An arginine on a loop of the target, the DUF2087 domain-containing protein from Devosia, reaches in between the heavy and light chains of an antibody Fv. All structures and changes in binding described here come from computer prediction, not from laboratory measurement.

The target sequence, which may be one domain of the protein: MTRTAVPLRVDDLSPFAKTLRHALTQHEGVPSHVELLNLIAKAAGFANYQHLRADAGTAGRLAAAAEPTPPADLSQVEKAARHFDAEGVLMSWPARLNLQTLSQWVFWSRIPPETVFSEREISELIRHWHDFGDHALIRRAMVDAKMLERTVDGREYRRIERAPPPELKPLLAHLAARVGA

The starting Fv: VH: DVQLQESGPSLVKPSQTLSLTCSVTGDSITSNDWSWIRKFPGNRLEYMGYVSKRGFTDYNPSLKSRISITRDTSKNQYYLDLNSVTTEDTATYYCANDSLDYWGQGTLVTVSA VL: DIVLTQSPATLSVTPGNSVSLSCRASQSVEIGLHWYQQKSHESPRLLIKAASKLMSGIPSRFSGSGSGTDFTLSINSVETEDFGMYFCQQAFEDPLTFGGGTKLEIK

Computed backbone of the complex, before any changes:
């Protein structure tokens, strides 16, 4: 059976290495192979190794089909990051809509995929991720942006699986590096 | 309620630095992002830039080499400095919060020899 | 920079009639568009944010619609206090930009 290579490209090596070293420092003993793959994926801005593998497979098929992925606009990454504190908590609702959207993608990346949440449960997650007391604003914004779906009765929420913008990966890597600092 | 008041000279000579003060009342200057906007003769509005509540600045690229926005948290004021002015900088200058929902009254600055 | 084009430049209307003001963006701003009123010798006043959200204290005869590149401010039954300049402003990305304005005047 032929193993498919899973490529990884890191847009900024320094924050990637800083995040990975911090995670290894927090780990008890030498991680297993599977654990190490997940730590590497997280340091590179993916939720886990399965997300990295799925993204790599998709990129390979799309590259064979035609079009390059646009590069990340790192100036927008820097502007968005200014709204988060050292712990990755959103400190203000950005006045620019594109930065609001990018901030919502950060929250999207933190929501476990394929998991059903009550309104209270999703609201508690959002409460932990910002400090200005308006989880309802953010929850509604994520539903309107099709990052969360909800049932008609509003009782169940689930993350919508979509390709995030190219800015998300370097933003996540930047925020993760702050935790080690 | 937040209130903003511009102050500074109404006449500046070409090549000098235009310096304006915005006094903020009803809110701490460290609680918001604060902006400068100007309106030219002929009703054209131009966003100039802001200083964030954490002290970061961002400027319209058209002004980047000439503009400085600073603040003094002890006076609850923030400032505009525009270097090397020409007659094309004649405008009414407004301070505002960066969401642009609270504006000062505006101050006309004429650049003339 | 995102260019906002307002039309018409001047709109003459008899009080009591309804009008629509247009703003078109050079690229999508999604719903990140605001509308301001500025009367003579006053500072701009925010009427509508995010394309359609009416600000507190603004009369319900004002409404906004649109998304992407095409936006409309509607005033039902214009009153004499409504005459003045109207500006659209995109809040999608830096630098923030304004339209050239529409002057609403008495016919």

Numbering runs sequentially along each chain and follows no antibody scheme. The arginine is target R96. It forms salt bridges with heavy-chain D98 and light-chain D94, hydrogen-bonds to heavy-chain framework Y47 and lies against light-chain L96. Nearby, heavy-chain CDR-H2 meets target K79 and R82, both helical, and the loop residue M91, while light-chain CDR-L3 runs along target L97 and N98. Each design makes one substitution in the reference, the best design so far, which is initially the starting Fv.

The predicted affinity of the light-chain D94E variant comes out behind the reference. Like the aspartate, glutamate at this CDR-L3 position pairs with target K79 and R96 and rests against R96, so the contacts do not account for the drop. The extra methylene may make the same pairing harder to accommodate.

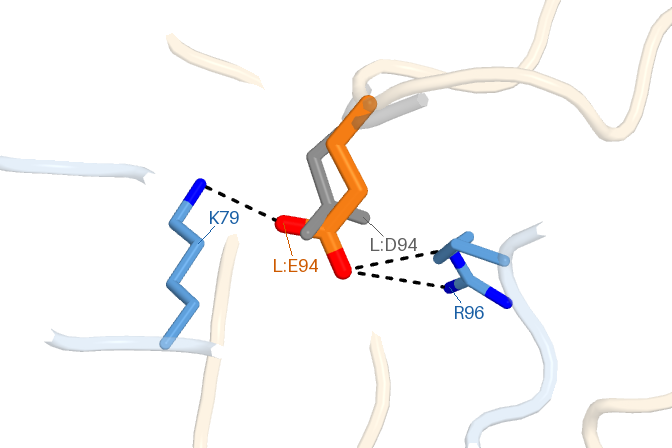
Light-chain D94E with target K79 and R96, showing the old side chain in gray, the new one in orange and the target's residues in blue. Dashes in these pictures mark polar contacts in a single prediction; only those that persist from model to model count as bonds in the text.

With heavy-chain K53R, the binder likely ranks above the reference. The CDR-H2 lysine only grazes target M91 and S92, and the arginine grazes S92 alone, leaving the gain without a clear structural cause. K53R is carried forward into the new reference.

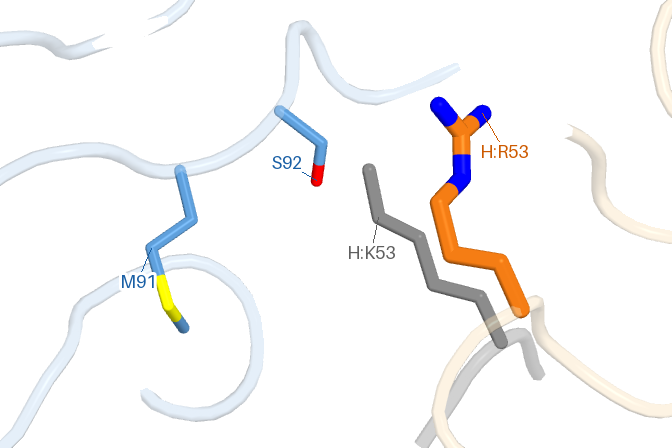
Heavy-chain K53R beside target M91 and S92.

Light-chain A91G yields a binder predicted to grip the target far less firmly than the reference. The CDR-L3 alanine makes a backbone-to-backbone hydrogen bond with target L97, whereas the variant cannot be placed on the target with confidence. Glycine has the same backbone groups, so the likely problem is a more flexible loop or the loss of the methyl group's support.

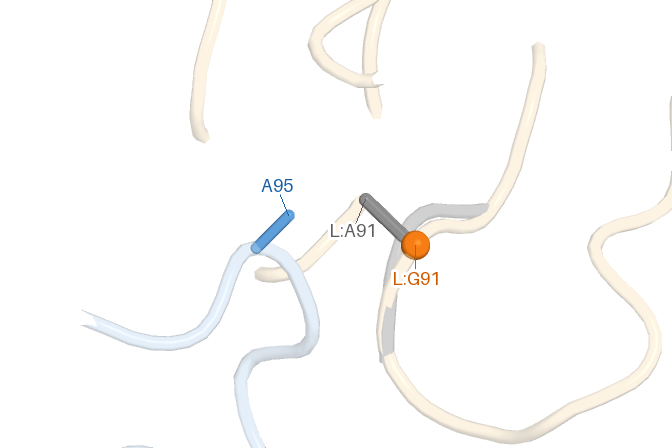
Light-chain A91G near target A95, with the variant laid onto the earlier design's pose.

Upon heavy-chain Y50I, the complex is expected to form less readily. The CDR-H2 tyrosine lightly touches target R82 and R96, but isoleucine keeps no consistent contact. A shorter, branched side chain without a hydroxyl probably cannot reach these arginines or offer them a polar partner.

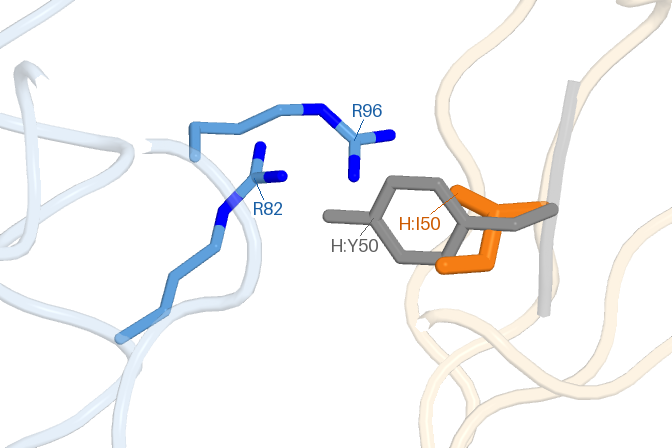
Heavy-chain Y50I with target R82 and R96.

Set against the reference, the light-chain L96Q variant falls far behind in computed affinity. The leucine in CDR-L3 lies against target R96, and with glutamine no reliable binding arrangement emerges. Although arginine is charged, its aliphatic stem and flat guanidinium face pack well on nonpolar groups, a surface that glutamine presumably fails to supply.

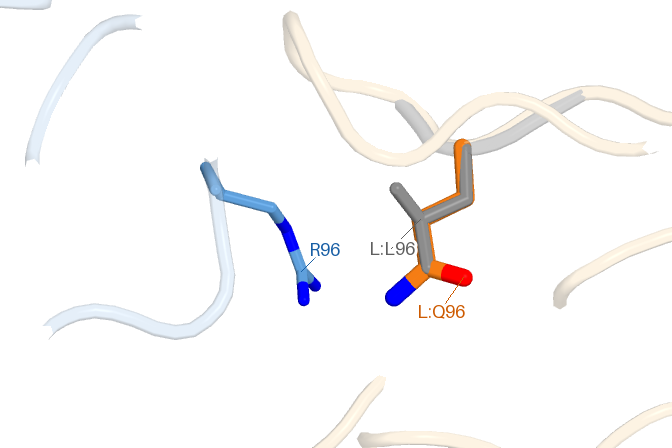
Light-chain L96Q and target R96, with the variant superimposed on the earlier design's pose.

With heavy-chain T57W, the binder is predicted to rank alongside the reference. The Fv shifts on the target, yet tryptophan, like threonine, only brushes target R82. This CDR-H2 side chain seems to contribute little to the interface, and the reference keeps its threonine.

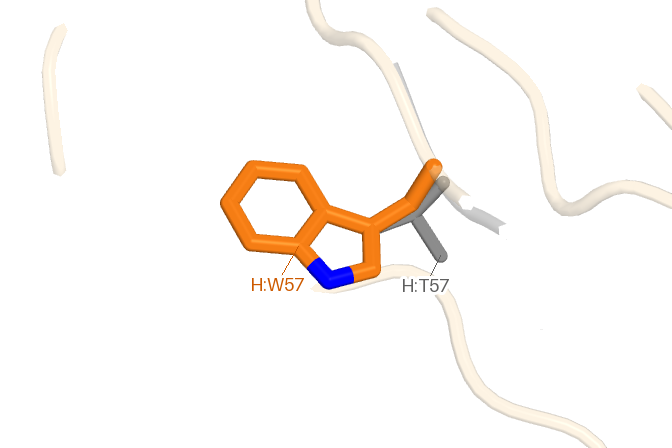
Heavy-chain T57W, with no target residue close enough to be drawn.

Heavy-chain R53S gives a binder expected to hold the target about as firmly as the reference. The arginine's faint contact with target S92 disappears, and serine has no lasting contact of its own. This suggests that the earlier gain at this position does not depend on arginine's charge or reach. R53 stays in the reference.

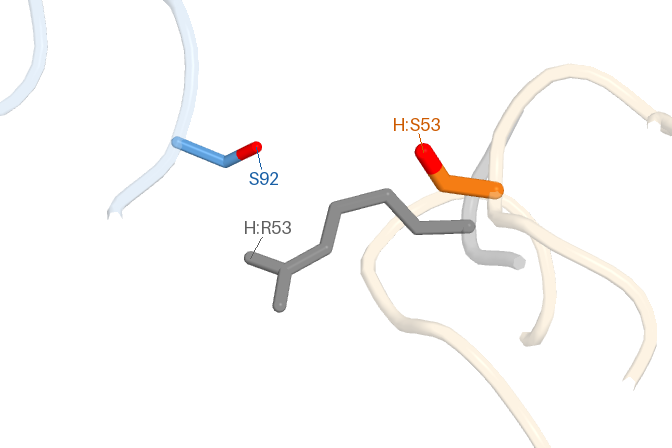
Heavy-chain R53S beside target S92.

Upon light-chain D94S, the modelled complex forms far less readily. Aspartate bridges target K79 and R96, while the serine variant has no dependable placement. A short, neutral hydroxyl probably cannot replace a carboxylate between these positive charges.

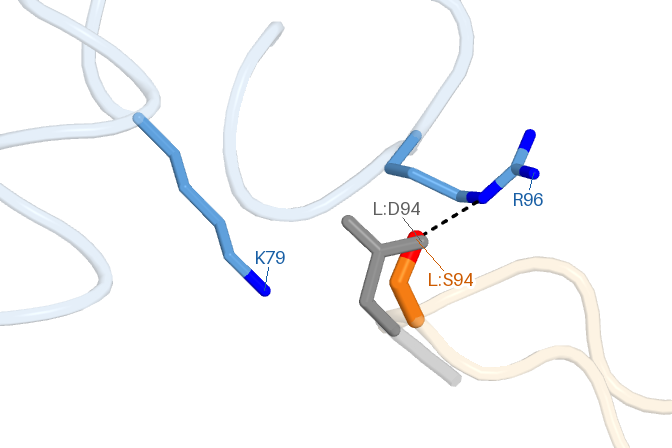
Light-chain D94S with target K79 and R96.

The predicted affinity of the heavy-chain D98E variant lands far behind the reference. The CDR-H3 residue loses its salt bridge to target R96 and rests on target A95 instead. Elsewhere, heavy-chain R54 leaves target M91 and approaches the like-charged target R178. Heavy-chain Y50 gains a hydrogen bond to target R82 and light-chain E30 settles against target L97, but these evidently do not compensate. The longer side chain appears to carry the right charge to the wrong place.

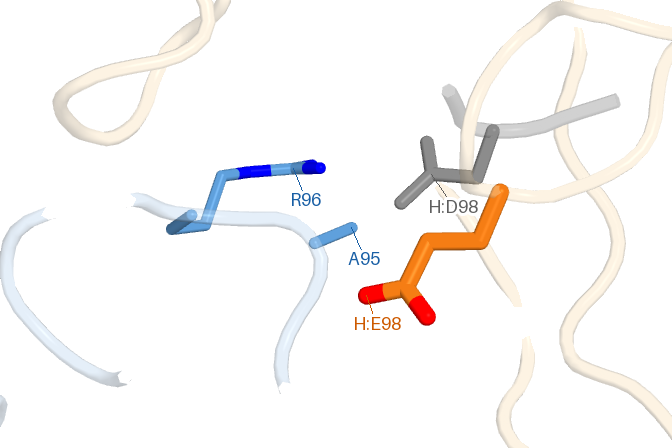
Heavy-chain D98E with target A95 and R96.

With heavy-chain F56W, the binder likely ranks level with the reference. Either aromatic side chain at this CDR-H2 position lies against target R82, and the larger ring system seems to add nothing useful. The substitution is not kept.

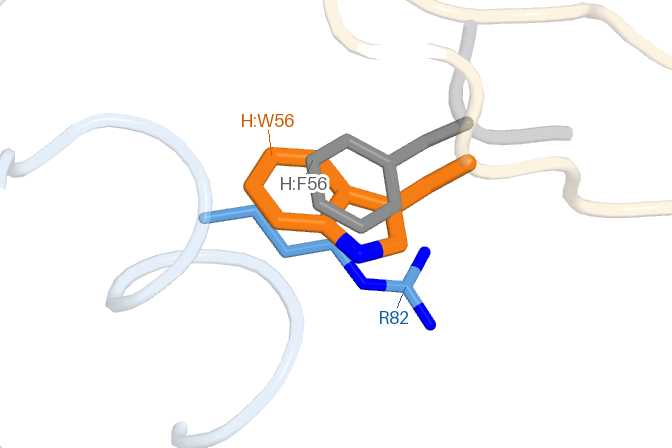
Heavy-chain F56W next to target R82.

Heavy-chain D58N produces a binder predicted to grip less firmly than the reference. The CDR-H2 aspartate forms a salt bridge with target K79, which asparagine merely grazes. Since the two side chains are nearly the same size and shape, the missing charge is the likely cause.

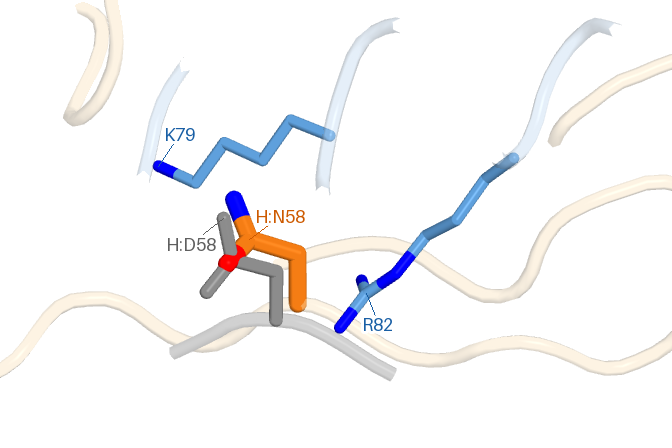
Heavy-chain D58N with target K79 and R82.

Upon light-chain V29P, the complex is computed to form much less readily. Valine and proline each make only marginal contact with target L97, so direct interactions offer no explanation. Proline restricts the backbone and removes an amide hydrogen, which may distort CDR-L1 and disturb the neighbouring CDR-L3.

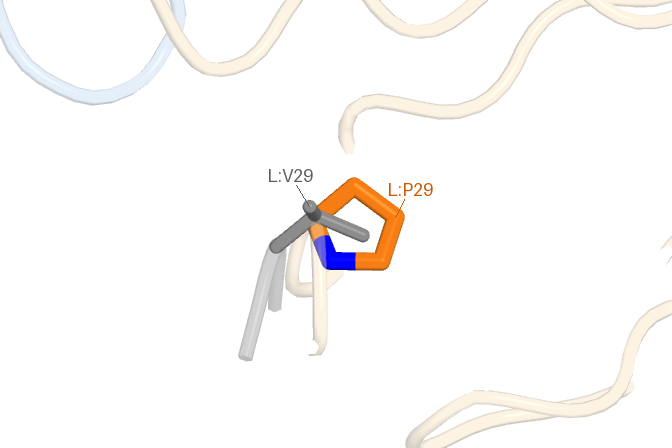
Light-chain V29P, with no target residue near enough to be shown.

The heavy-chain D58Y variant trails the reference by a wide margin in predicted affinity. Tyrosine lies against target K79, but the aspartate's salt bridge is gone. The penalty exceeds that of asparagine, suggesting that the ring's bulk adds to the cost of losing the charge.

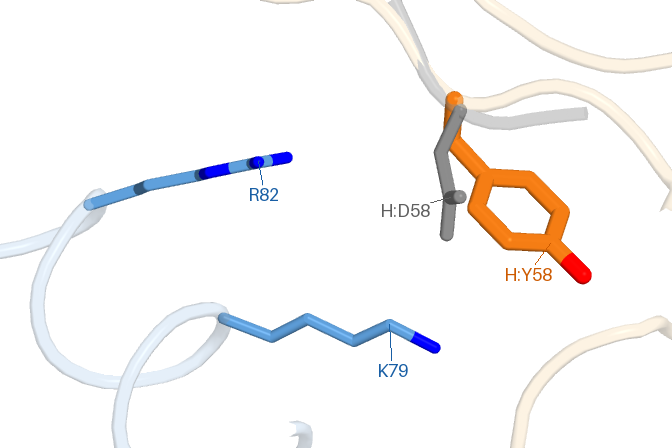
Heavy-chain D58Y with target K79 and R82.

With heavy-chain D58S, the binder is expected to rank below the reference. Serine gives up the salt bridge and only skims target K79 and R82, although heavy-chain T57 gains a backbone hydrogen bond to R82. As with asparagine, a small neutral residue seems to fit here without replacing the attraction to the lysine.

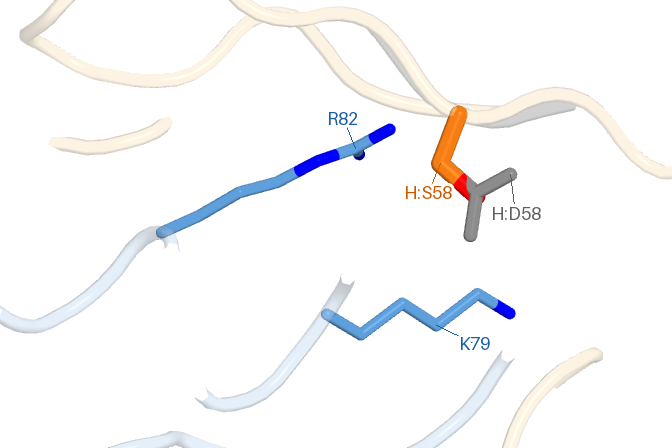
Heavy-chain D58S with target K79 and R82.

Heavy-chain F56E yields a binder predicted to grip the target more firmly than the reference. Glutamate rests against target R82 as phenylalanine does, without forming a salt bridge. Heavy-chain Y50 and the backbone of heavy-chain T57 now hydrogen-bond to R82, while heavy-chain R54 comes close to the like-charged target R178. An acidic side chain plausibly suits this basic patch and lets CDR-H2 settle around R82. The new hydrogen bonds may not be the whole explanation, since each also appears in a weaker design. F56E joins the reference.

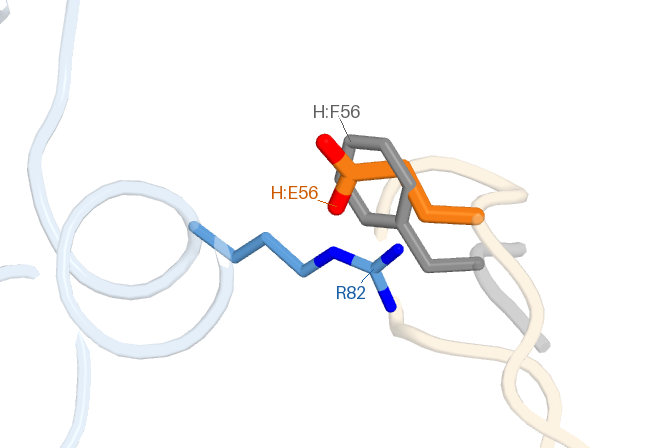
Heavy-chain F56E next to target R82.

Upon light-chain D94Q, the complex is predicted to form far less readily. In place of the aspartate's salt bridges to target K79 and R96, there is no trustworthy arrangement of the complex. Glutamine resembles glutamate without the charge, and the results at this position together suggest that charge matters most and length second.

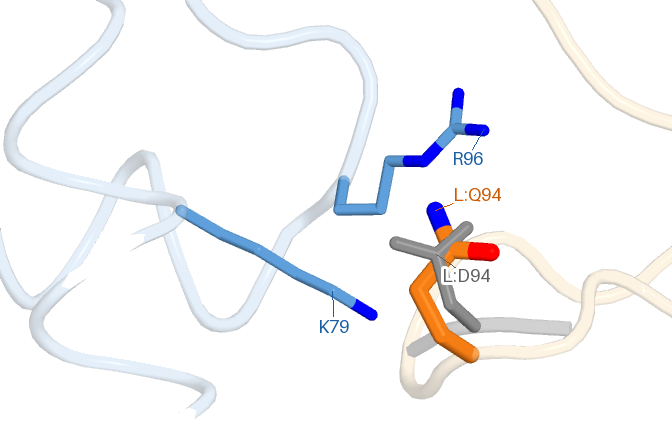
Light-chain D94Q with target K79 and R96, the variant overlaid on the earlier design's pose.

The best design overall carries heavy-chain K53R and F56E. It is predicted to bind far better than the starting Fv, and its interface is modelled with confidence.

Its sequence: VH: DVQLQESGPSLVKPSQTLSLTCSVTGDSITSNDWSWIRKFPGNRLEYMGYVSRRGETDYNPSLKSRISITRDTSKNQYYLDLNSVTTEDTATYYCANDSLDYWGQGTLVTVSA VL: DIVLTQSPATLSVTPGNSVSLSCRASQSVEIGLHWYQQKSHESPRLLIKAASKLMSGIPSRFSGSGSGTDFTLSINSVETEDFGMYFCQQAFEDPLTFGGGTKLEIK

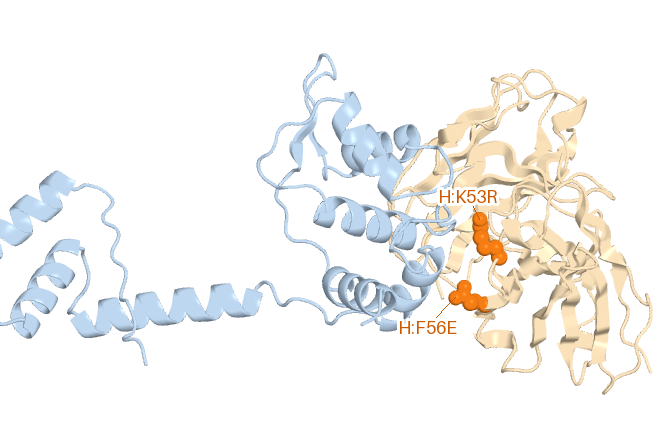
The whole final complex, with the target in pale blue, the binder in pale orange and the side chains that differ from the start as orange spheres.

The predictions favor a binder that meets this basic site with precisely placed acids. Target R96 calls for aspartates at heavy-chain 98 and light-chain 94, with a nonpolar leucine at light-chain 96 beside it. Target K79 shares light-chain D94 and also prefers aspartate at heavy-chain 58. Around target R82, the favored residues are tyrosine at heavy-chain 50 and glutamate rather than an aromatic at heavy-chain 56, while heavy-chain 57 contributes through its backbone. Arginine and serine both outdo or match expectations set by their faint contacts at heavy-chain 53, where they rank about equally and arginine ranks above lysine.

Light-chain A91 and F92 hold target L97 and N98 through backbone hydrogen bonds, with F92 also packing against them. Heavy-chain Y47 hydrogen-bonds to target R96, and heavy-chain R54 contacts target M91 and the backbone of F84, though substitutions at Y47, R54 and light-chain F92 are untested. The predictions argue against neutralizing the interface aspartates, lengthening those at target R96, or putting a bulky ring at heavy-chain 58. They also disfavor a polar replacement such as glutamine at light-chain 96, glycine at light-chain 91 and proline at light-chain 29.